Scientist: The target is a DUF7736 domain-containing protein from Lactococcus lactis.

Target sequence: MTKIANNKLITKRDLAILTAYTGYMFGEFLDFHEYSEELLGHRIFTNEYKNIELTKKLHKCSKQDFLELHEKLIQEAEK

Starting antibody Fv, each chain numbered sequentially: VH: QVQLQQSGAELSKPGASVKMSCKASGYSFTFYSMHWIKQRPGQGLEWIGYINLRVNVTEYNQNFKDKATLTADKSSSTAYMELSSLTSEDSAVYYCARFVSKSHYWGQGTTLTVSS VL: DIQLTQSPSSLAVSAGDNVTMSCKSSQSLYDELLGDSPLAWYQQKPGQSPKLLIYWYKPGNSGVPDRFTGSGSGTDFTLTISRVQVEDLAIYYCHQDGSPGTFGGGTKLEIK

Computed backbone of the complex, before any changes:
Amino acid sequence: MTKIANNKLITKRDLAILTAYTGYMFGEFLDFHEYSEELLGHRIFTNEYKNIELTKKLHKCSKQDFLELHEKLIQEAEK
Amino acid sequence: QVQLQQSGAELSKPGASVKMSCKASGYSFTFYSMHWIKQRPGQGLEWIGYINLRVNVTEYNQNFKDKATLTADKSSSTAYMELSSLTSEDSAVYYCARFVSKSHYWGQGTTLTVSS
Amino acid sequence: DIQLTQSPSSLAVSAGDNVTMSCKSSQSLYDELLGDSPLAWYQQKPGQSPKLLIYWYKPGNSGVPDRFTGSGSGTDFTLTISRVQVEDLAIYYCHQDGSPGTFGGGTKLEIK
């Protein structure tokens, strides 16, 4: 049985995690925005993303998700 | 189904402390924030703060920073709120709630009576 | 912090009437990038916890009758109840879910 091809190695959520952790846009803003509101547990008005304190908070709070994503990608690369 | 079950009514004296609980079921407890809300008799709703174990964050309304302490126990899926230095102004119904975008769930409330 | 001011503080109507109530925000809730102004409306019946009626334009929880509608944007929001029923006796609160989240002072609806 052949290995199932990786149709979608990186998901929309994975790109949102990368964006929140690094501060660089890796995907669609709406996916990042949805993840960020889920992560922080409240609404974020989009003009708040100009505030460096929000960016620092997103970096800190997304760290565990980023580490799990890294582990997922390492495992996929080793296949 | 999401369910938030709060501890029973409390009767306390001024100056004491009280700790009430909110047990969550039907979802991944550590993944979402738990909010706490105060409602004095015949009055409106006042946000106290939230706790989120996933990101190890606790945030408070400035009016409650010296009054409320939010904690949680991951293993029992239970959030706690402790109120200190009780006064008659603390007599209220206290709700726990989960606000996730368009999904809002509330506990049944815990009534605290502080009487001298 | 964003303050929400509700009016009137109370009103009494007959069953079958149409009613409106207002919620005004101290700051605009309009998001230019997303094109929305989400504001929540809660119903709290005597002795019960609050129940989400409307989030932005959509019913919050299952079982919300379609006679409850939300409208408005920016700083001015309206909850409309068409053909008020006796079971609509409640206090209605508006809520914004930013940080910190805030509630309006409530509008008490009584049925004559």

Colleague: Every structure here is computed, and every statement about binding rests on a prediction rather than a measurement.

Scientist: What does light D97I, in CDR-L3, do?

Colleague: It is predicted to bind far worse than the starting design, our baseline. Light D97 makes a backbone-to-backbone hydrogen bond with the target's R43, but with isoleucine the complex cannot be placed reliably. Perhaps a side chain that branches so near the backbone disturbs the loop's shape.

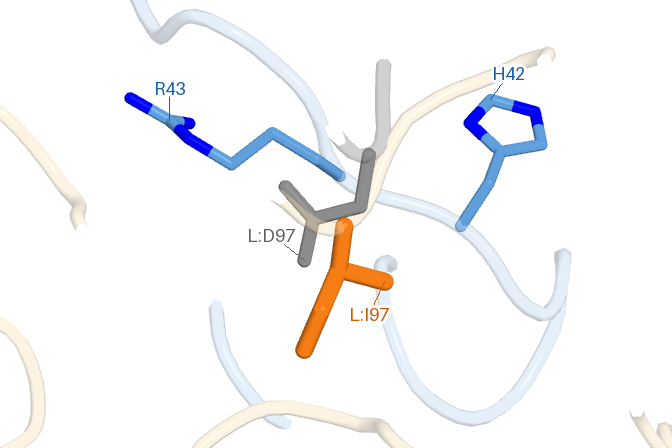
Light D97I near the target's H42 and R43, with the old side chain gray, the new one orange and target residues blue. Each close-up shows one of several predicted models, with close polar atoms joined by dashes; only those that persist from model to model count as bonds in the text.

Scientist: And heavy V57L, in CDR-H2?

Colleague: Predicted binding is essentially unchanged. The valine has no consistent partner, whereas the longer leucine reaches the target's K57, and light D97 settles against the target's R43. That added contact brings no evident benefit, so valine stays.

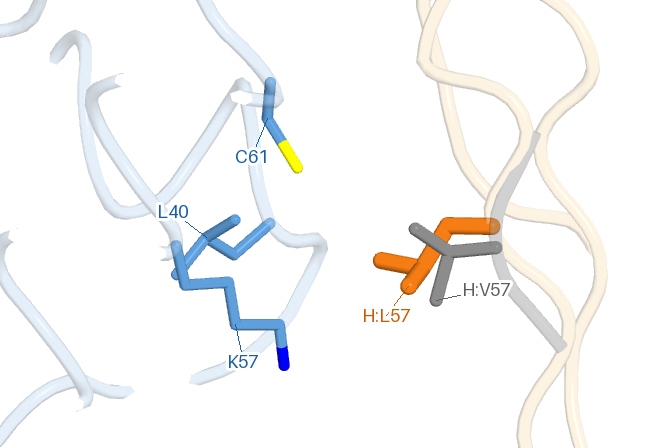
Heavy V57L with the target's L40, K57 and C61.

Scientist: What about heavy R54I/light D31E?

Colleague: The pair is expected to reduce affinity sharply. Heavy R54, in CDR-H2, forms a salt bridge with the target's D65 and rests against L39, though it sits near the like-charged R13. Light D31, in CDR-L1, pairs with the target's R43 and hydrogen-bonds to both the side chain and backbone of T46. The variant has no dependable binding arrangement, and either change could be responsible.

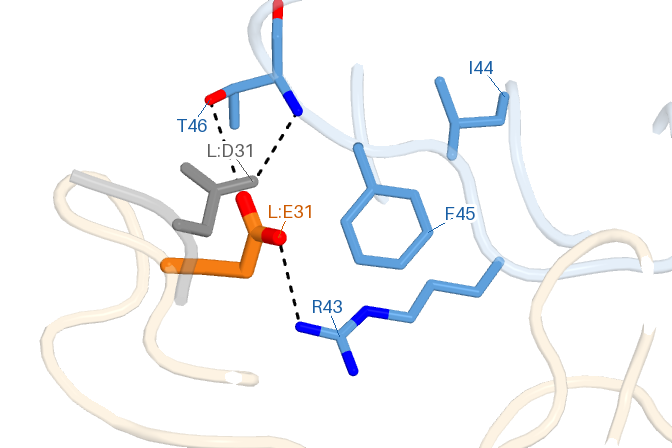
Light D31E beside the target's R43, F45 and T46.

Scientist: Suppose we take light D31K alone.

Colleague: It scores far below the baseline, and its position on the target is uncertain. Lysine would put a positive charge by the target's R43 and cannot accept hydrogen bonds from T46 as aspartate can. That probably explains the loss, and this time light position 31 is the only suspect.

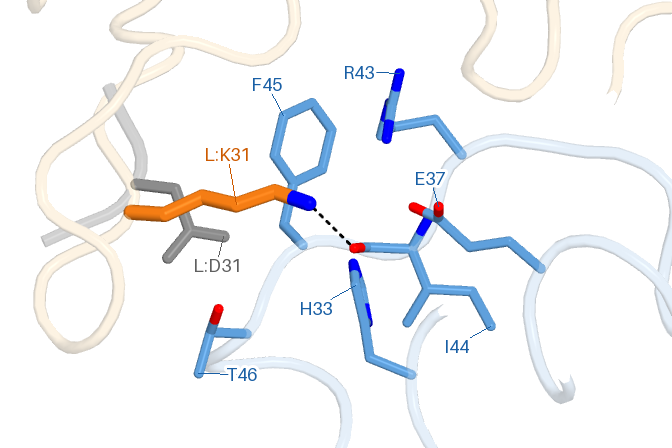
Light D31K among the target's H33, E37, R43 and T46.

Scientist: How does heavy E59D/light D31E fare?

Colleague: Predicted binding is greatly reduced, again without a trustworthy model of the complex. Both charges are kept, but their reach is altered. Shortening heavy E59, in CDR-H2, could break its salt bridge with the target's K57, while lengthening light D31 could misalign its bonds to T46. Light D31E appears in both paired variants, which is suggestive but does not isolate it.

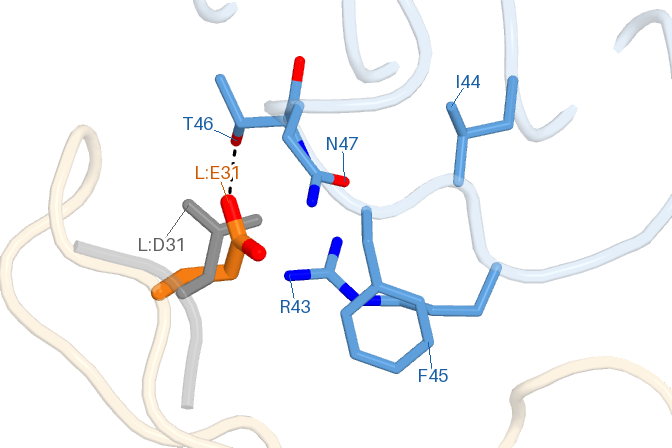
Light D31E alongside the target's R43, T46 and N47.

Scientist: Back in CDR-L3, what happens with light D97W?

Colleague: It scores level with the baseline and is not kept. Tryptophan preserves the backbone bond to the target's R43 and lies across G41, H42 and R43. Heavy F31 picks up the target's R13, while light L29 leaves F45. So neither lost charge nor sheer bulk seems to explain the isoleucine result, leaving shape as the likelier cause.

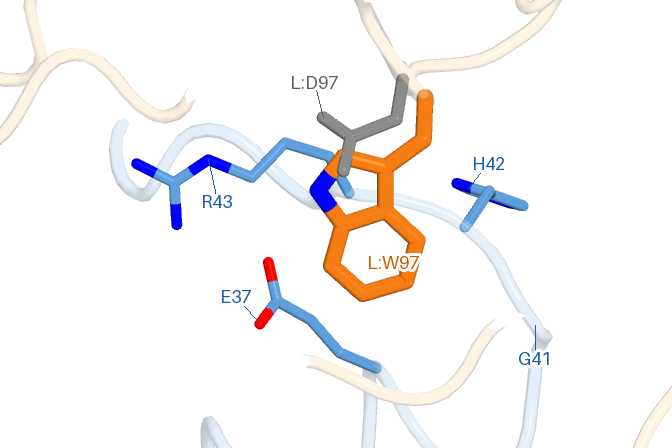
Light D97W with the target's E37, G41, H42 and R43.

Scientist: What comes of heavy F99R, in CDR-H3?

Colleague: This change is predicted to boost binding, and it becomes the baseline. Phenylalanine only grazes the target's G41, and arginine just brushes G41 and H42, which explains little. A positive charge may suit the nearby acidic E37 and E38 of the target.

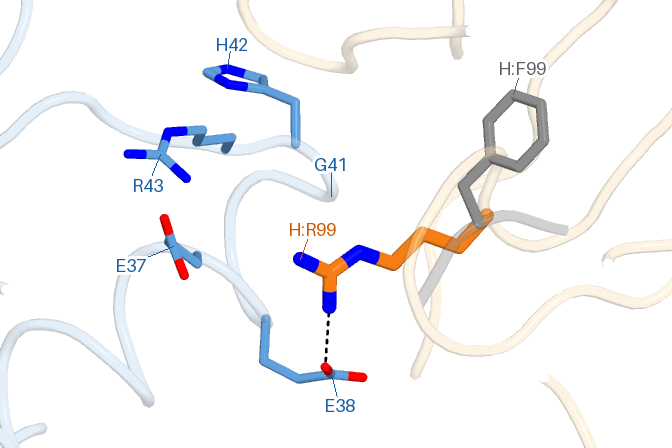
Heavy F99R near the target's E37, E38, G41 and H42.

Scientist: And adding heavy T30K, in CDR-H1?

Colleague: The variant scores above the baseline and replaces it. Neither threonine nor lysine holds a steady contact here, but the surroundings shift. Heavy Y32 gains a hydrogen bond to the target's R13 and contact with L39, heavy Y50 moves from the target's H42 to K57, and heavy R54 no longer crowds R13. The benefit may therefore be indirect.

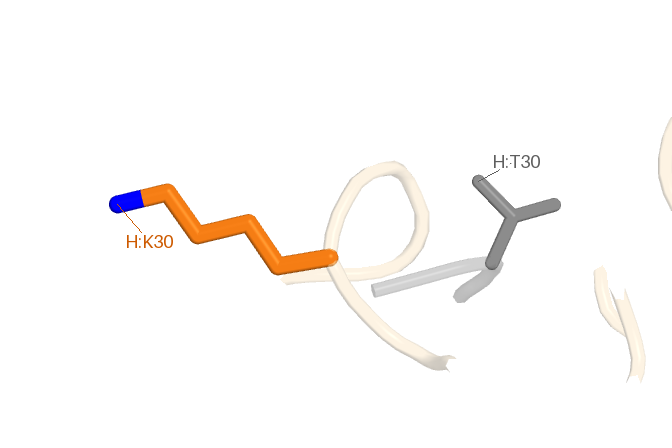
Heavy T30K, with the old binder overlaid on the new pose and no target residue near enough to draw.

Scientist: What do the predictions say for light L33V/P38Y, both in CDR-L1?

Colleague: That variant is predicted to bind worse, so both changes are dropped. Light L33 touches the target's F29 and T46, but the shorter valine keeps only T46. Tyrosine leans on the target's R43, as proline does. Heavy Y32 also loses its bond to the target's R13, and heavy R54 moves back near that positive charge. Lost hydrophobic contact is a plausible cause, though replacing proline could also loosen the loop.

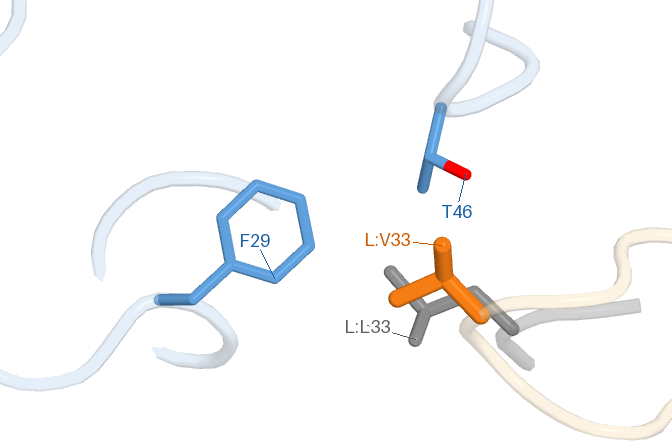
Light L33V with the target's F29 and T46.

Scientist: How about heavy N52H/light S99V, in CDR-H2 and CDR-L3?

Colleague: Predicted binding is improved, and both changes enter the baseline. Histidine keeps asparagine's hydrogen bond to the target's L39 backbone and its contact with C61. Valine, like serine, sits against the target's H42. Elsewhere, heavy Y50 gains a hydrogen bond to that H42 and heavy V55 meets the target's K60, although heavy R54 gives up a salt bridge to E68. The larger side chains may fit more snugly, but neither can be credited alone.

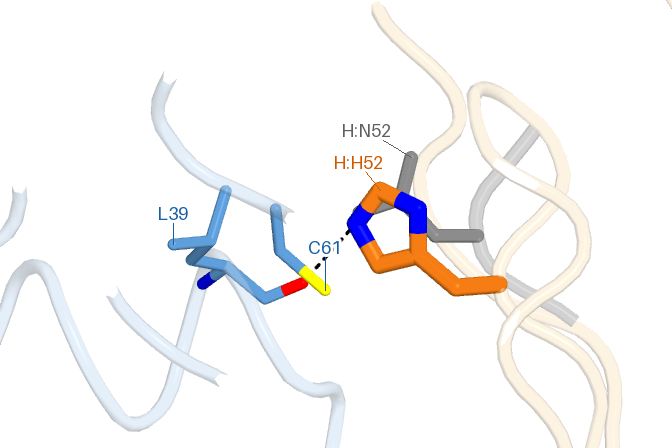
Heavy N52H beside the target's L39 and C61.

Scientist: What is the effect of heavy Y50K/light G98N, in those same loops?

Colleague: Together they are predicted to diminish binding, and the baseline stands. Heavy Y50 hydrogen-bonds to the target's H42 and K57, with its ring against H42; lysine trades all that for a bond to the L40 backbone. Light G98 scarcely meets the target, while asparagine bonds to its R43 backbone and E48 and touches F45. However, heavy K30 loses the salt bridges it has by now formed with the target's D65 and E68, and heavy Y32 loses its bond to R13. The new contacts apparently fail to compensate, though the two changes cannot be separated.

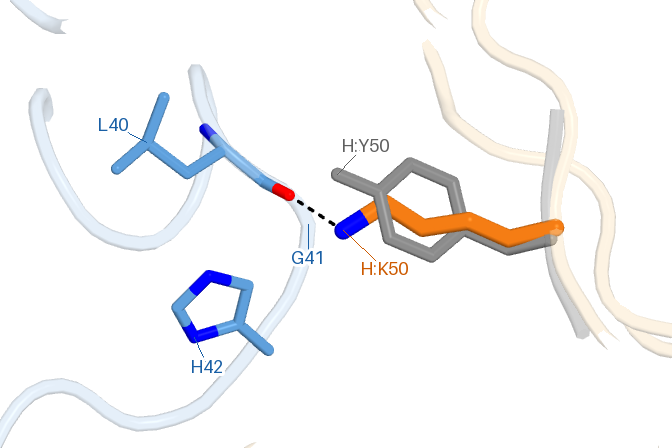
Heavy Y50K by the target's L40, G41 and H42, with the old binder overlaid on the new pose.

Scientist: And heavy F31Q, in CDR-H1?

Colleague: Expected affinity stays about the same, and phenylalanine remains. Neither side chain engages the target consistently, which probably explains the tolerance. Heavy V55 slips away from the target's K60 at no apparent cost.

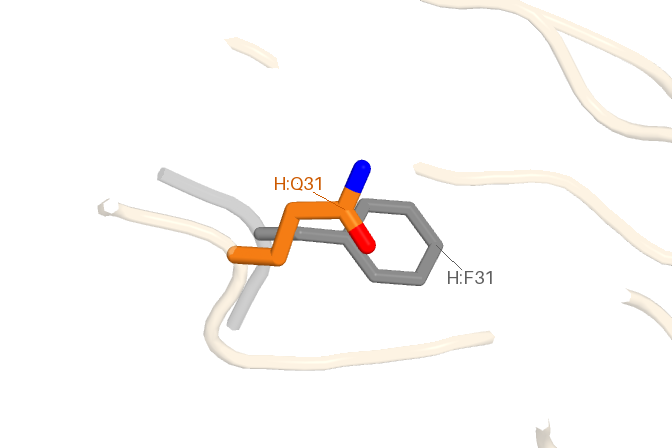
Heavy F31Q, with no target residue within drawing range.

Scientist: What about heavy R54K?

Colleague: It scores on a par with the baseline, so arginine is retained. Lysine keeps the charge but loses the salt bridge to the target's D65 and finds no lasting partner. That bridge thus seems dispensable in this design.

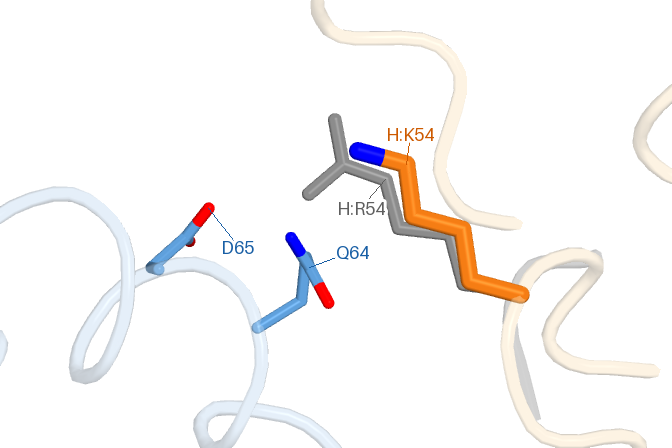
Heavy R54K near the target's Q64 and D65.

Scientist: How does light D36V, in CDR-L1, compare?

Colleague: It is expected to reduce affinity and is set aside. Aspartate forms a salt bridge with the target's R43, whereas valine makes no stable contact. Heavy Y50 also loses its hydrogen bond to the target's H42, though light L29 regains F45. Taking an acidic partner away from that arginine is the likely cost.

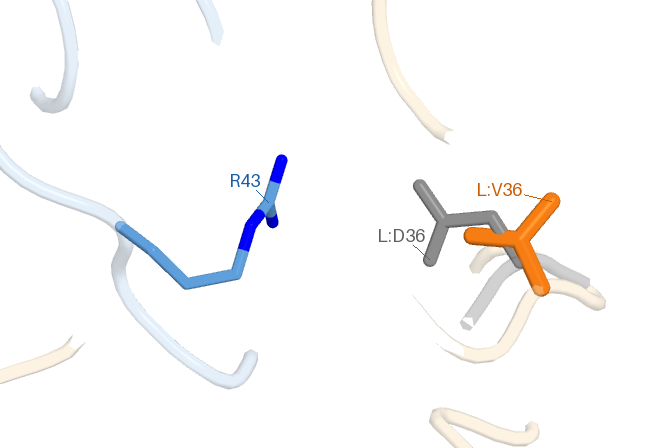
Light D36V and the target's R43.

Scientist: And heavy V55T, in CDR-H2?

Colleague: This variant is predicted to bind better and is carried forward. Valine touches the target's K60 and C61, and threonine only K60, so the contacts don't account for the gain. A hydroxyl may simply be more comfortable than a methyl group beside a charged lysine.

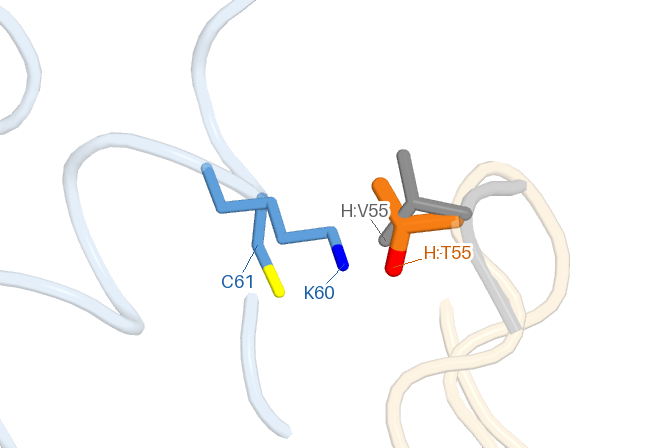
Heavy V55T with the target's K60 and C61.

Scientist: Which design is best overall?

Colleague: The one carrying heavy T30K/N52H/V55T/F99R and light S99V. It scores far above the start, with a confidently modelled interface in which heavy R99 now forms a salt bridge with the target's E37.

Final sequences: VH: QVQLQQSGAELSKPGASVKMSCKASGYSFKFYSMHWIKQRPGQGLEWIGYIHLRTNVTEYNQNFKDKATLTADKSSSTAYMELSSLTSEDSAVYYCARRVSKSHYWGQGTTLTVSS VL: DIQLTQSPSSLAVSAGDNVTMSCKSSQSLYDELLGDSPLAWYQQKPGQSPKLLIYWYKPGNSGVPDRFTGSGSGTDFTLTISRVQVEDLAIYYCHQDGVPGTFGGGTKLEIK

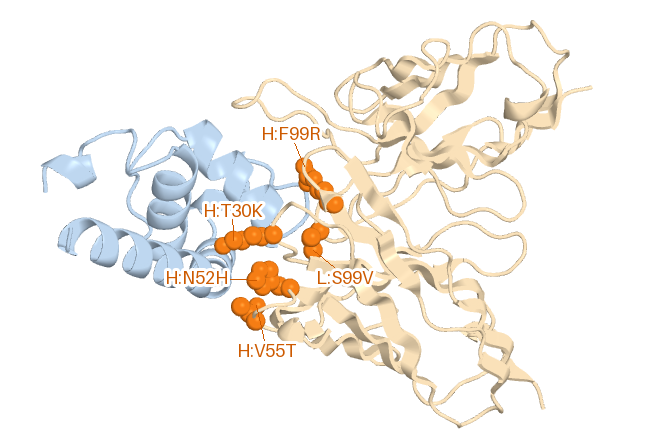
The whole final complex, with the target pale blue, the binder pale orange and side chains that differ from the start as orange spheres.

Scientist: So what does this target want from a binder?

Colleague: The predictions favor a close grip on its G41 to T46 stretch. That means aspartate at light 31 for the target's T46, an acid at light 36 for R43, and a light 97 residue that preserves the backbone bond to R43. Heavy Y50 and light V99 lie against the target's H42, while heavy H35 bonds to the G41 backbone.

Along the target's helices, they favor positive side chains at heavy 99 and 30, facing E37 and D65, and a small polar residue at heavy 55 by K60. The best design also keeps heavy Y32 and H52 at the target's L39, heavy E59 at K57, and light L33 and L34 as hydrophobic partners for F29 and H33.

The single changes to avoid are light D31K, D36V and D97I. Light D31E, L33V, P38Y and G98N and heavy Y50K, R54I and E59D are suspect, but appear only in pairs. Heavy 31 and 57 look more forgiving, and extra contact alone does not guarantee better predicted binding.